A nanobody against a bacterial DUF3892 domain-containing protein

The starting design was a 119-residue nanobody that sat against its target, a bacterial DUF3892 domain-containing protein, using all three binding loops (CDR1, CDR2 and CDR3) and part of its framework. Every structure and binding outcome described here was computed, and none was measured.

Target sequence: MTTTHQVTCHTPDNNDADRRIQGLGGPDGGGWYQPLDYLIAGIESGAYKLWTVSPDGKSVWIVVAQRPNGRKYLKTDPDGVEPNNLLALRRCQ

Starting design: QVQLQESGGGLVQPGGSLRLSCAASGFTFHGYYDSWVRQAPGEGREWVSTIDLSFGITYYADSVKGRFTIARDNVKNTLYLLMDSLKSDDTAVYYCARTGIDEPLYKYWGQGTQVTVSS

Modelled complex:
């Protein structure tokens, strides 16, 4: 059975232009945070799905995407034309 | 059933150091990620650091980067947080937490250990 979890915060990875995000966090279970590689593995395995609220107020899924060099990262789907909605989230504390 | 128990907290002066320990018992032991999380009075939880047990990759909150070190001793089944250059803002109850393999949530928590940084 696939669970779903809201993402409400991110940590940036300013040293990794392909991924730009170190990890994501959310409120379920009293609050959680996980590094990007953990979350990518969970989404790809089908263990859970992640979602967030985009700047326009709509709920959007978070999906695994891949750069031309083969490196995987997370983005919202749809992500819009320009902004990465995940980078608009507040920083995790 | 997994049980986690923190220790090593205490009262220290600003600029001081502490080493926190987290002993794990009652296996199913093989989480992929262990974390330190802290909570100051009247505040929400604040993530501090995470270690990837498979590759040893470490992650730190910006507020502690360069001052804190997360480490794990697989033989003793113990997670550590080495805290240097402590500041009053580091005052909190520190918890170790372990994630289950099928969700991003912290599934196992310790009881916490108090760290107080005061002159």

Residues are numbered sequentially along each chain, without an antibody numbering scheme. The binder's CDR3 lay across a largely aromatic patch formed by the target's His5, Trp32, Gln34, Tyr38 and Tyr48, while CDR1 and CDR2 met at the target's Pro35. From the framework, Arg45 reached a glycine-rich target loop, Trp47 rested on the target's Tyr33, Glu46 touched the target's Gln93, and Asp62 formed a salt bridge with the target's Arg91. Each round mutated the working design, meaning the best design so far, and was judged against it.

Round 1 changed the binder's Thr99 to Trp in CDR3, and the predicted interface was far less stable. The threonine had hydrogen-bonded to the target's Gln34 and nestled against both that residue and Tyr38. With tryptophan, the binder could not be placed reliably on the target. A large double ring probably did not fit a space that had suited a small polar side chain. Thr99 stayed.

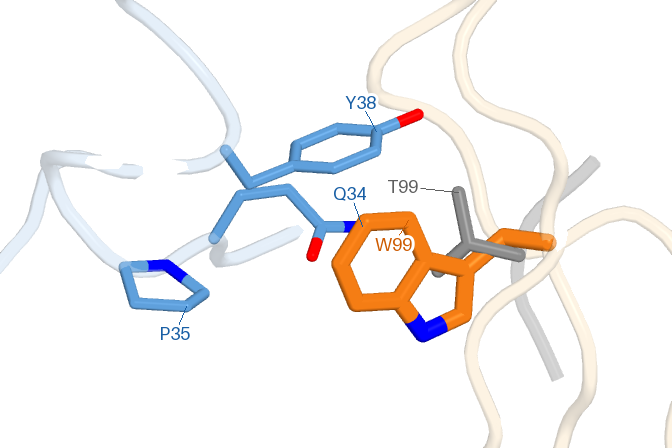
Thr99 to Trp beside the target's Gln34, Pro35 and Tyr38, with the old side chain in gray, the new one in orange and target residues in blue. These views use one predicted model apiece and draw its polar contacts as dashes; the description keeps to bonds found in a majority of the models.

In round 2, with Pro104 to Trp in place in CDR3, predicted binding fell sharply. The proline ring had sat among the target's His5, Trp32 and Tyr48, and its backbone had hydrogen-bonded to the target's Gln34. No dependable arrangement emerged for the variant. Proline packs well against aromatic rings and also stiffens a loop, and tryptophan may have spoiled both the fit and the loop's shape. The mutation was dropped.

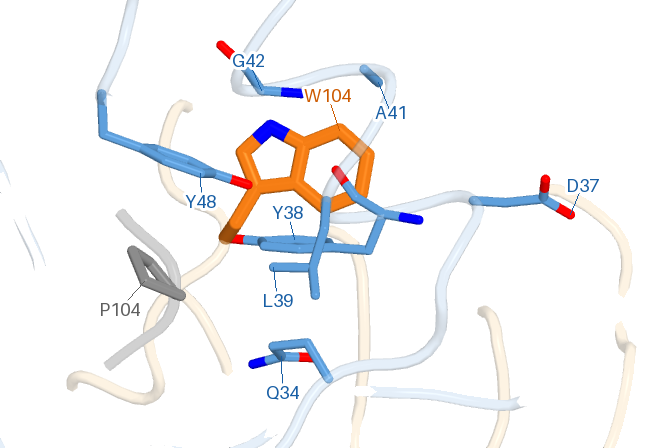
Pro104 to Trp, overlaid on the earlier pose, near the target's Gln34, Tyr38, Leu39 and Tyr48.

Round 3 installed Leu105 to His, one step along CDR3, and the result was expected to be a far inferior binder. Leucine had lain against the target's His5, Asp28, Gly29 and Trp32, whereas the histidine variant had no well-defined position on the target. A flat, polar ring was perhaps a poor substitute for a greasy side chain beside the target's tryptophan. Leucine was kept.

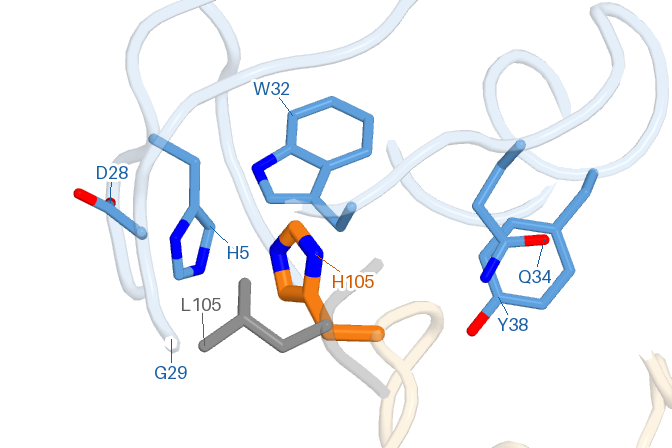
Leu105 to His, overlaid on the earlier pose, with the target's His5, Asp28, Gly29 and Trp32.

Incorporating Thr99 to His in round 4 greatly reduced the modelled affinity. The threonine's contacts with the target's Gln34 and Tyr38 gave way to a complex too uncertain to interpret. Histidine can form hydrogen bonds and is smaller than tryptophan, so the two results together suggested that this CDR3 position had little room for a ring, even a polar one. The starting design remained the working design.

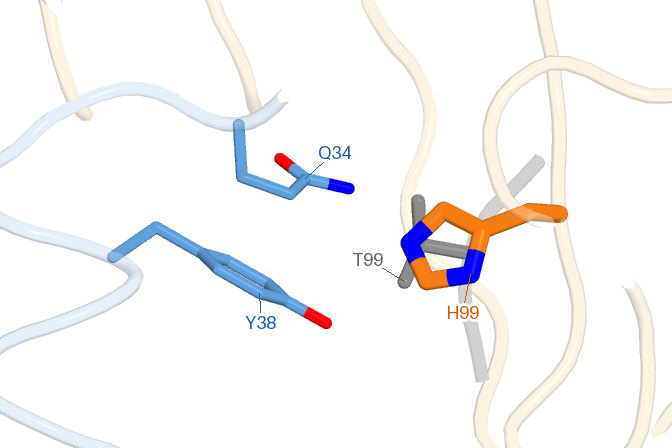
Thr99 to His next to the target's Gln34 and Tyr38.

Against the working design, round 5's Leu105 to Gly was predicted to leave a much poorer binder. Glycine removed the side chain that had covered the target's His5 and Trp32, and no trustworthy pose remained. Lost nonpolar surface and a floppier CDR3 were both plausible causes. The mutation was set aside.

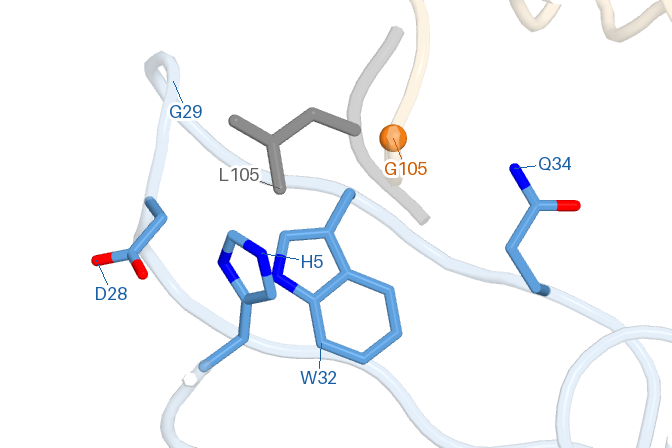
Leu105 to Gly, overlaid on the earlier pose, with the target's His5, Asp28, Gly29 and Trp32.

Round 6 changed Glu103 to Ser in CDR3, and the computed interface was more stable. Both residues hydrogen-bonded to the target's Tyr38 through their backbone, so the contacts did not explain the gain. One possibility is that glutamate brought a long, charged side chain near the interface without a partner to repay the cost. Ser103 was carried forward in the new working design.

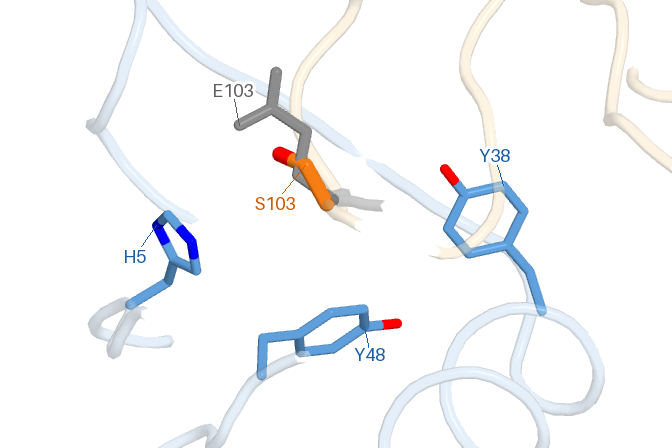
Glu103 to Ser near the target's His5, Tyr38 and Tyr48.

With Tyr59 to Met in place in CDR2 for round 7, predicted binding fell. In the working design, the tyrosine had leaned on the target's Pro35 and hydrogen-bonded to its Asp37. Methionine kept the proline contact but had no hydroxyl for the bond, which may account for the decline. Elsewhere, the binder's Trp47 gained contact with the target's Pro35 as the binder's Thr50 lost it, and framework Arg45 lost its hydrogen bond to the backbone of the target's Gly29. Tyr59 was retained.

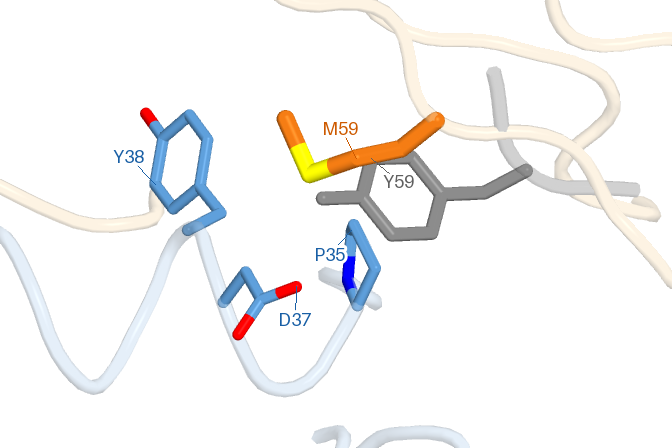
Tyr59 to Met beside the target's Pro35, Asp37 and Tyr38.

Round 8 installed Pro104 to Ala, which was expected to give a far inferior binder. Where proline had fitted against the target's His5, Trp32 and Tyr48, alanine left the binder without a convincing placement. Since a small replacement had now fared badly alongside a large one, crowding alone seemed an unlikely explanation, and the proline ring itself appeared to matter. It was kept.

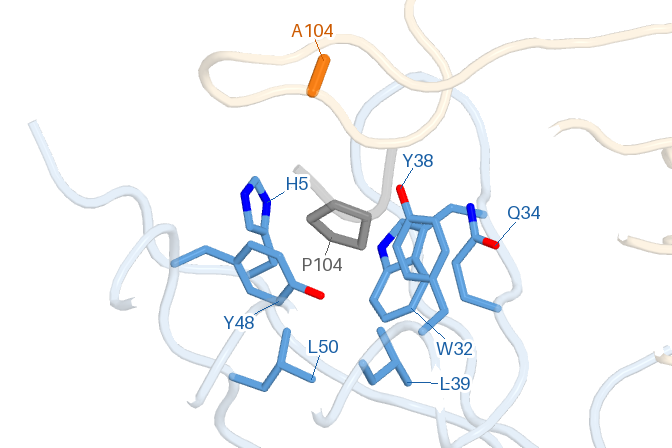
Pro104 to Ala, overlaid on the earlier pose, among the target's His5, Trp32, Gln34 and Tyr48.

Round 9 incorporated two CDR3 mutations, Ser103 to Phe and Leu105 to Tyr, which together reduced the predicted affinity. Phenylalanine preserved the backbone hydrogen bond to the target's Tyr38. Tyrosine touched the target's His5, Asp28 and Trp32, as leucine had in the working design, and also reached its Gly29. These contacts offered no clear cause for the loss, and neither mutation could be blamed alone. Both were discarded.

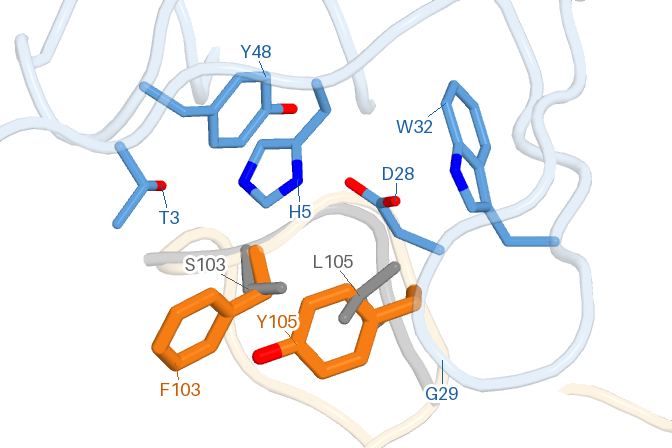
Ser103 to Phe and Leu105 to Tyr with the target's His5, Asp28, Gly29, Trp32 and Tyr48.

Round 10 paired His30 to Ser in CDR1 with Ile101 to Asp in CDR3, and the modelled interface was more stable. The binder's position 30 made no persistent contact before or after. Its Ile101 had only grazed the target's Ala47 and Tyr48, and the aspartate brushed the target's Tyr38 and Ala47 just as lightly. The binder's Tyr59 gained contact with the target's Gln22, while framework Arg45 lost hydrogen bonds to the backbone of the target's Gly30 and Gly31. This mixed picture did not explain the gain, though small polar residues may suit such peripheral sites. The credit belonged to the pair, and both joined Ser103 in the working design.

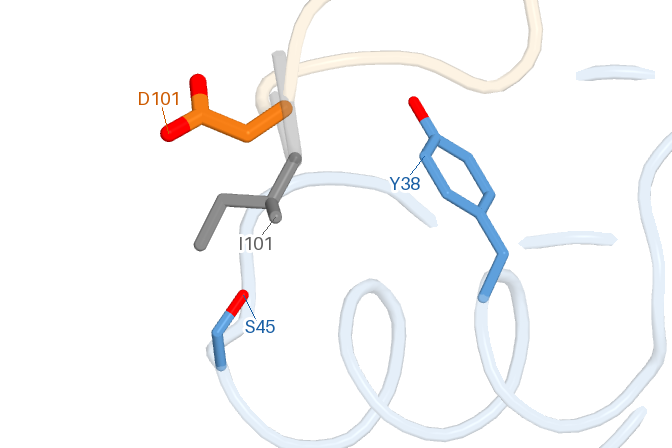
Ile101 to Asp near the target's Tyr38 and Ser45.

In round 11, with Gly100 to Phe in place in CDR3, computed binding fell steeply. The glycine backbone had hydrogen-bonded to the target's Tyr38, but phenylalanine made no lasting contact and the binder shifted on the target. The binder's Arg45 lost its hold on the target's Gly29 and Gly30, and the binder's Tyr59 came away from the target's Gln22. Glycine allows close approaches and backbone angles that other residues resist, and the loop probably relied on one or both. Gly100 stayed.

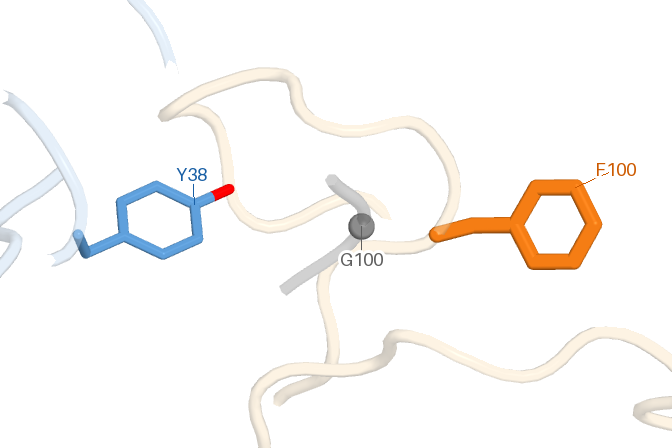
Gly100 to Phe beside the target's Tyr38.

Round 12 installed Thr50 to Leu in the binder's CDR2, and the prediction was of a far inferior binder. Both side chains rested on the target's Pro35, so the contacts alone gave no reason. Leucine is longer than threonine and branches farther from the backbone, and that shape may have fitted badly here. The working design was unchanged.

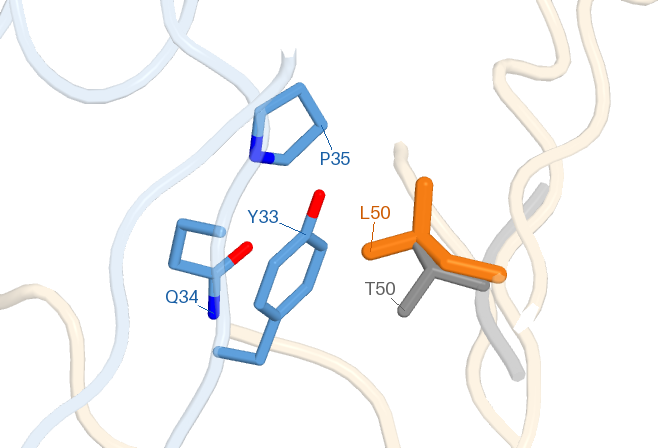
The binder's Thr50 to Leu with the target's Tyr33, Gln34 and Pro35.

Against the working design, round 13's Tyr59 to Arg in CDR2 was predicted to leave a much poorer binder. By this stage the tyrosine lay against the target's Gln22, Tyr33 and Pro35, whereas the arginine variant found no reliable pose. Taken with the methionine result, this suggested that the site preferred a flat aromatic ring to a flexible chain, especially a charged one. Tyrosine was again retained.

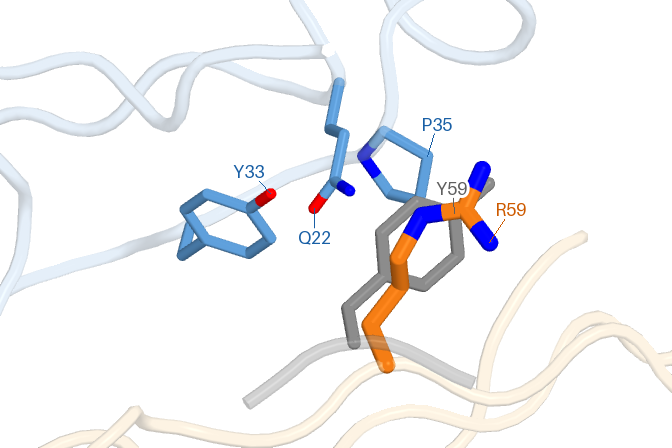
Tyr59 to Arg near the target's Gln22, Tyr33 and Pro35.

Incorporating Thr50 to Val in CDR2 in round 14 boosted the predicted affinity. Valine kept the contact with the target's Pro35 and added one with the target's Tyr33. In the framework, Arg45 regained its hydrogen bonds to the backbone of the target's Gly30 and Gly31, and Trp47 formed a backbone-to-backbone hydrogen bond with the target's Gln93. Valine has nearly the shape of threonine, with a methyl in place of the hydroxyl, so it probably matched this nonpolar surface without leucine's extra length. Val50 entered the working design.

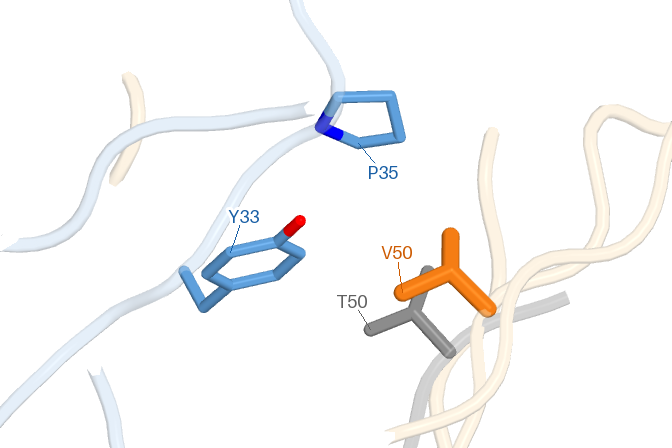
The binder's Thr50 to Val beside the target's Tyr33 and Pro35.

Round 15's Pro104 to Gly was predicted to bind far more weakly than the working design. The proline had again been seated among the target's His5, Trp32 and Tyr48, with its backbone bonded to the target's Gln34, and the glycine variant could not be positioned with any certainty. Glycine offers neither a packing surface nor stiffness, which fitted the idea that the site depended on the proline ring. The mutation was rejected.

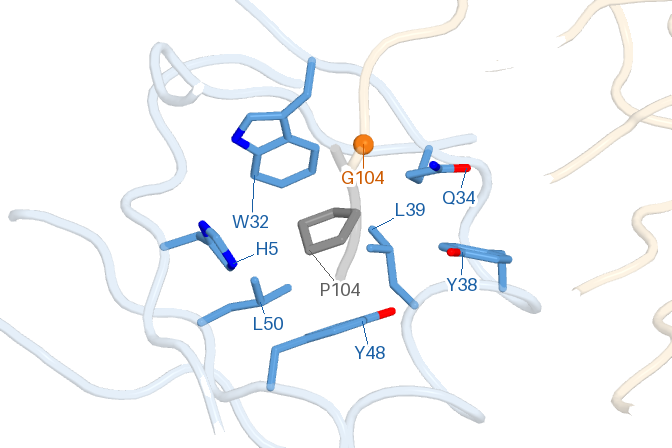
Pro104 to Gly, overlaid on the earlier pose, among the target's His5, Trp32, Gln34 and Tyr48.

Round 16 changed the binder's Tyr33 to Phe in CDR1, and the modelled interface was far less stable. Tyrosine had touched the target's Pro35 and Tyr38, while phenylalanine reached only the latter. The binder's Trp47 gained contact with the target's Trp32 but lost its packing against the target's Cys92 and its backbone bond to the adjacent Gln93. The binder's Val50 parted from the target's Tyr33, and the binder's Tyr106 gained packing and a hydrogen bond with the target's Gln34. The missing hydroxyl had shown no hydrogen bond to the target, so its role may have been to keep the surrounding interface in register. The tyrosine was kept.

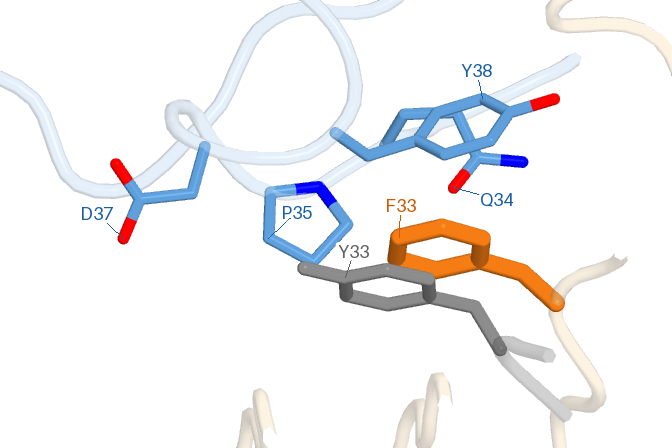
The binder's Tyr33 to Phe with the target's Gln34, Pro35, Asp37 and Tyr38.

The best design overall was the one from round 14, which carried His30 to Ser, Thr50 to Val, Ile101 to Asp and Glu103 to Ser. It was predicted to bind far better than the starting design, and its interface was modelled with confidence.

Final design: QVQLQESGGGLVQPGGSLRLSCAASGFTFSGYYDSWVRQAPGEGREWVSVIDLSFGITYYADSVKGRFTIARDNVKNTLYLLMDSLKSDDTAVYYCARTGDDSPLYKYWGQGTQVTVSS

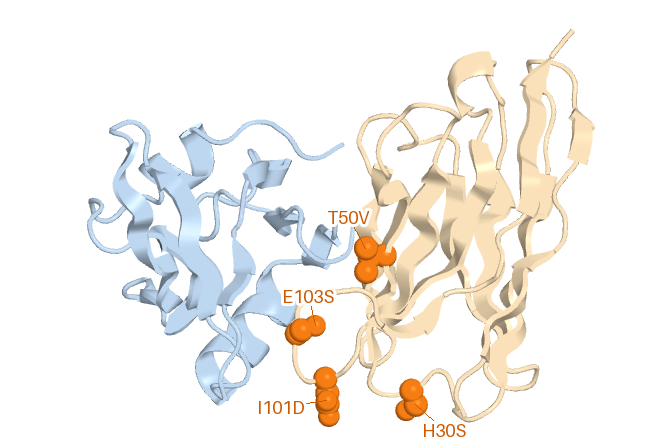
The whole final complex, with the target in pale blue, the binder in pale orange and the side chains that differ from the start as orange spheres.

Against this target, the predictions favored a CDR3 that fitted the aromatic patch closely. That meant a small Thr99 and a bare Gly100 against the target's Tyr38, Pro104 among the target's His5, Trp32 and Tyr48, and a nonpolar Leu105 alongside. Around the target's Pro35, they favored tyrosine at binder positions 33 and 59 and a compact, nonpolar valine at 50. Serine suited binder position 103, where the backbone made the contact, and the small polar Ser30 and Asp101 were favored as a pair. The binder's Arg45, Glu46, Trp47, Asp62 and Tyr106 also contributed to the interface, but no alternatives to them were tested. The changes to avoid in the binder, by these predictions, were rings at 99 or 100, replacement of Pro104, histidine or glycine at 105, the longer leucine at 50, flexible chains at 59, and removal of the hydroxyl at 33.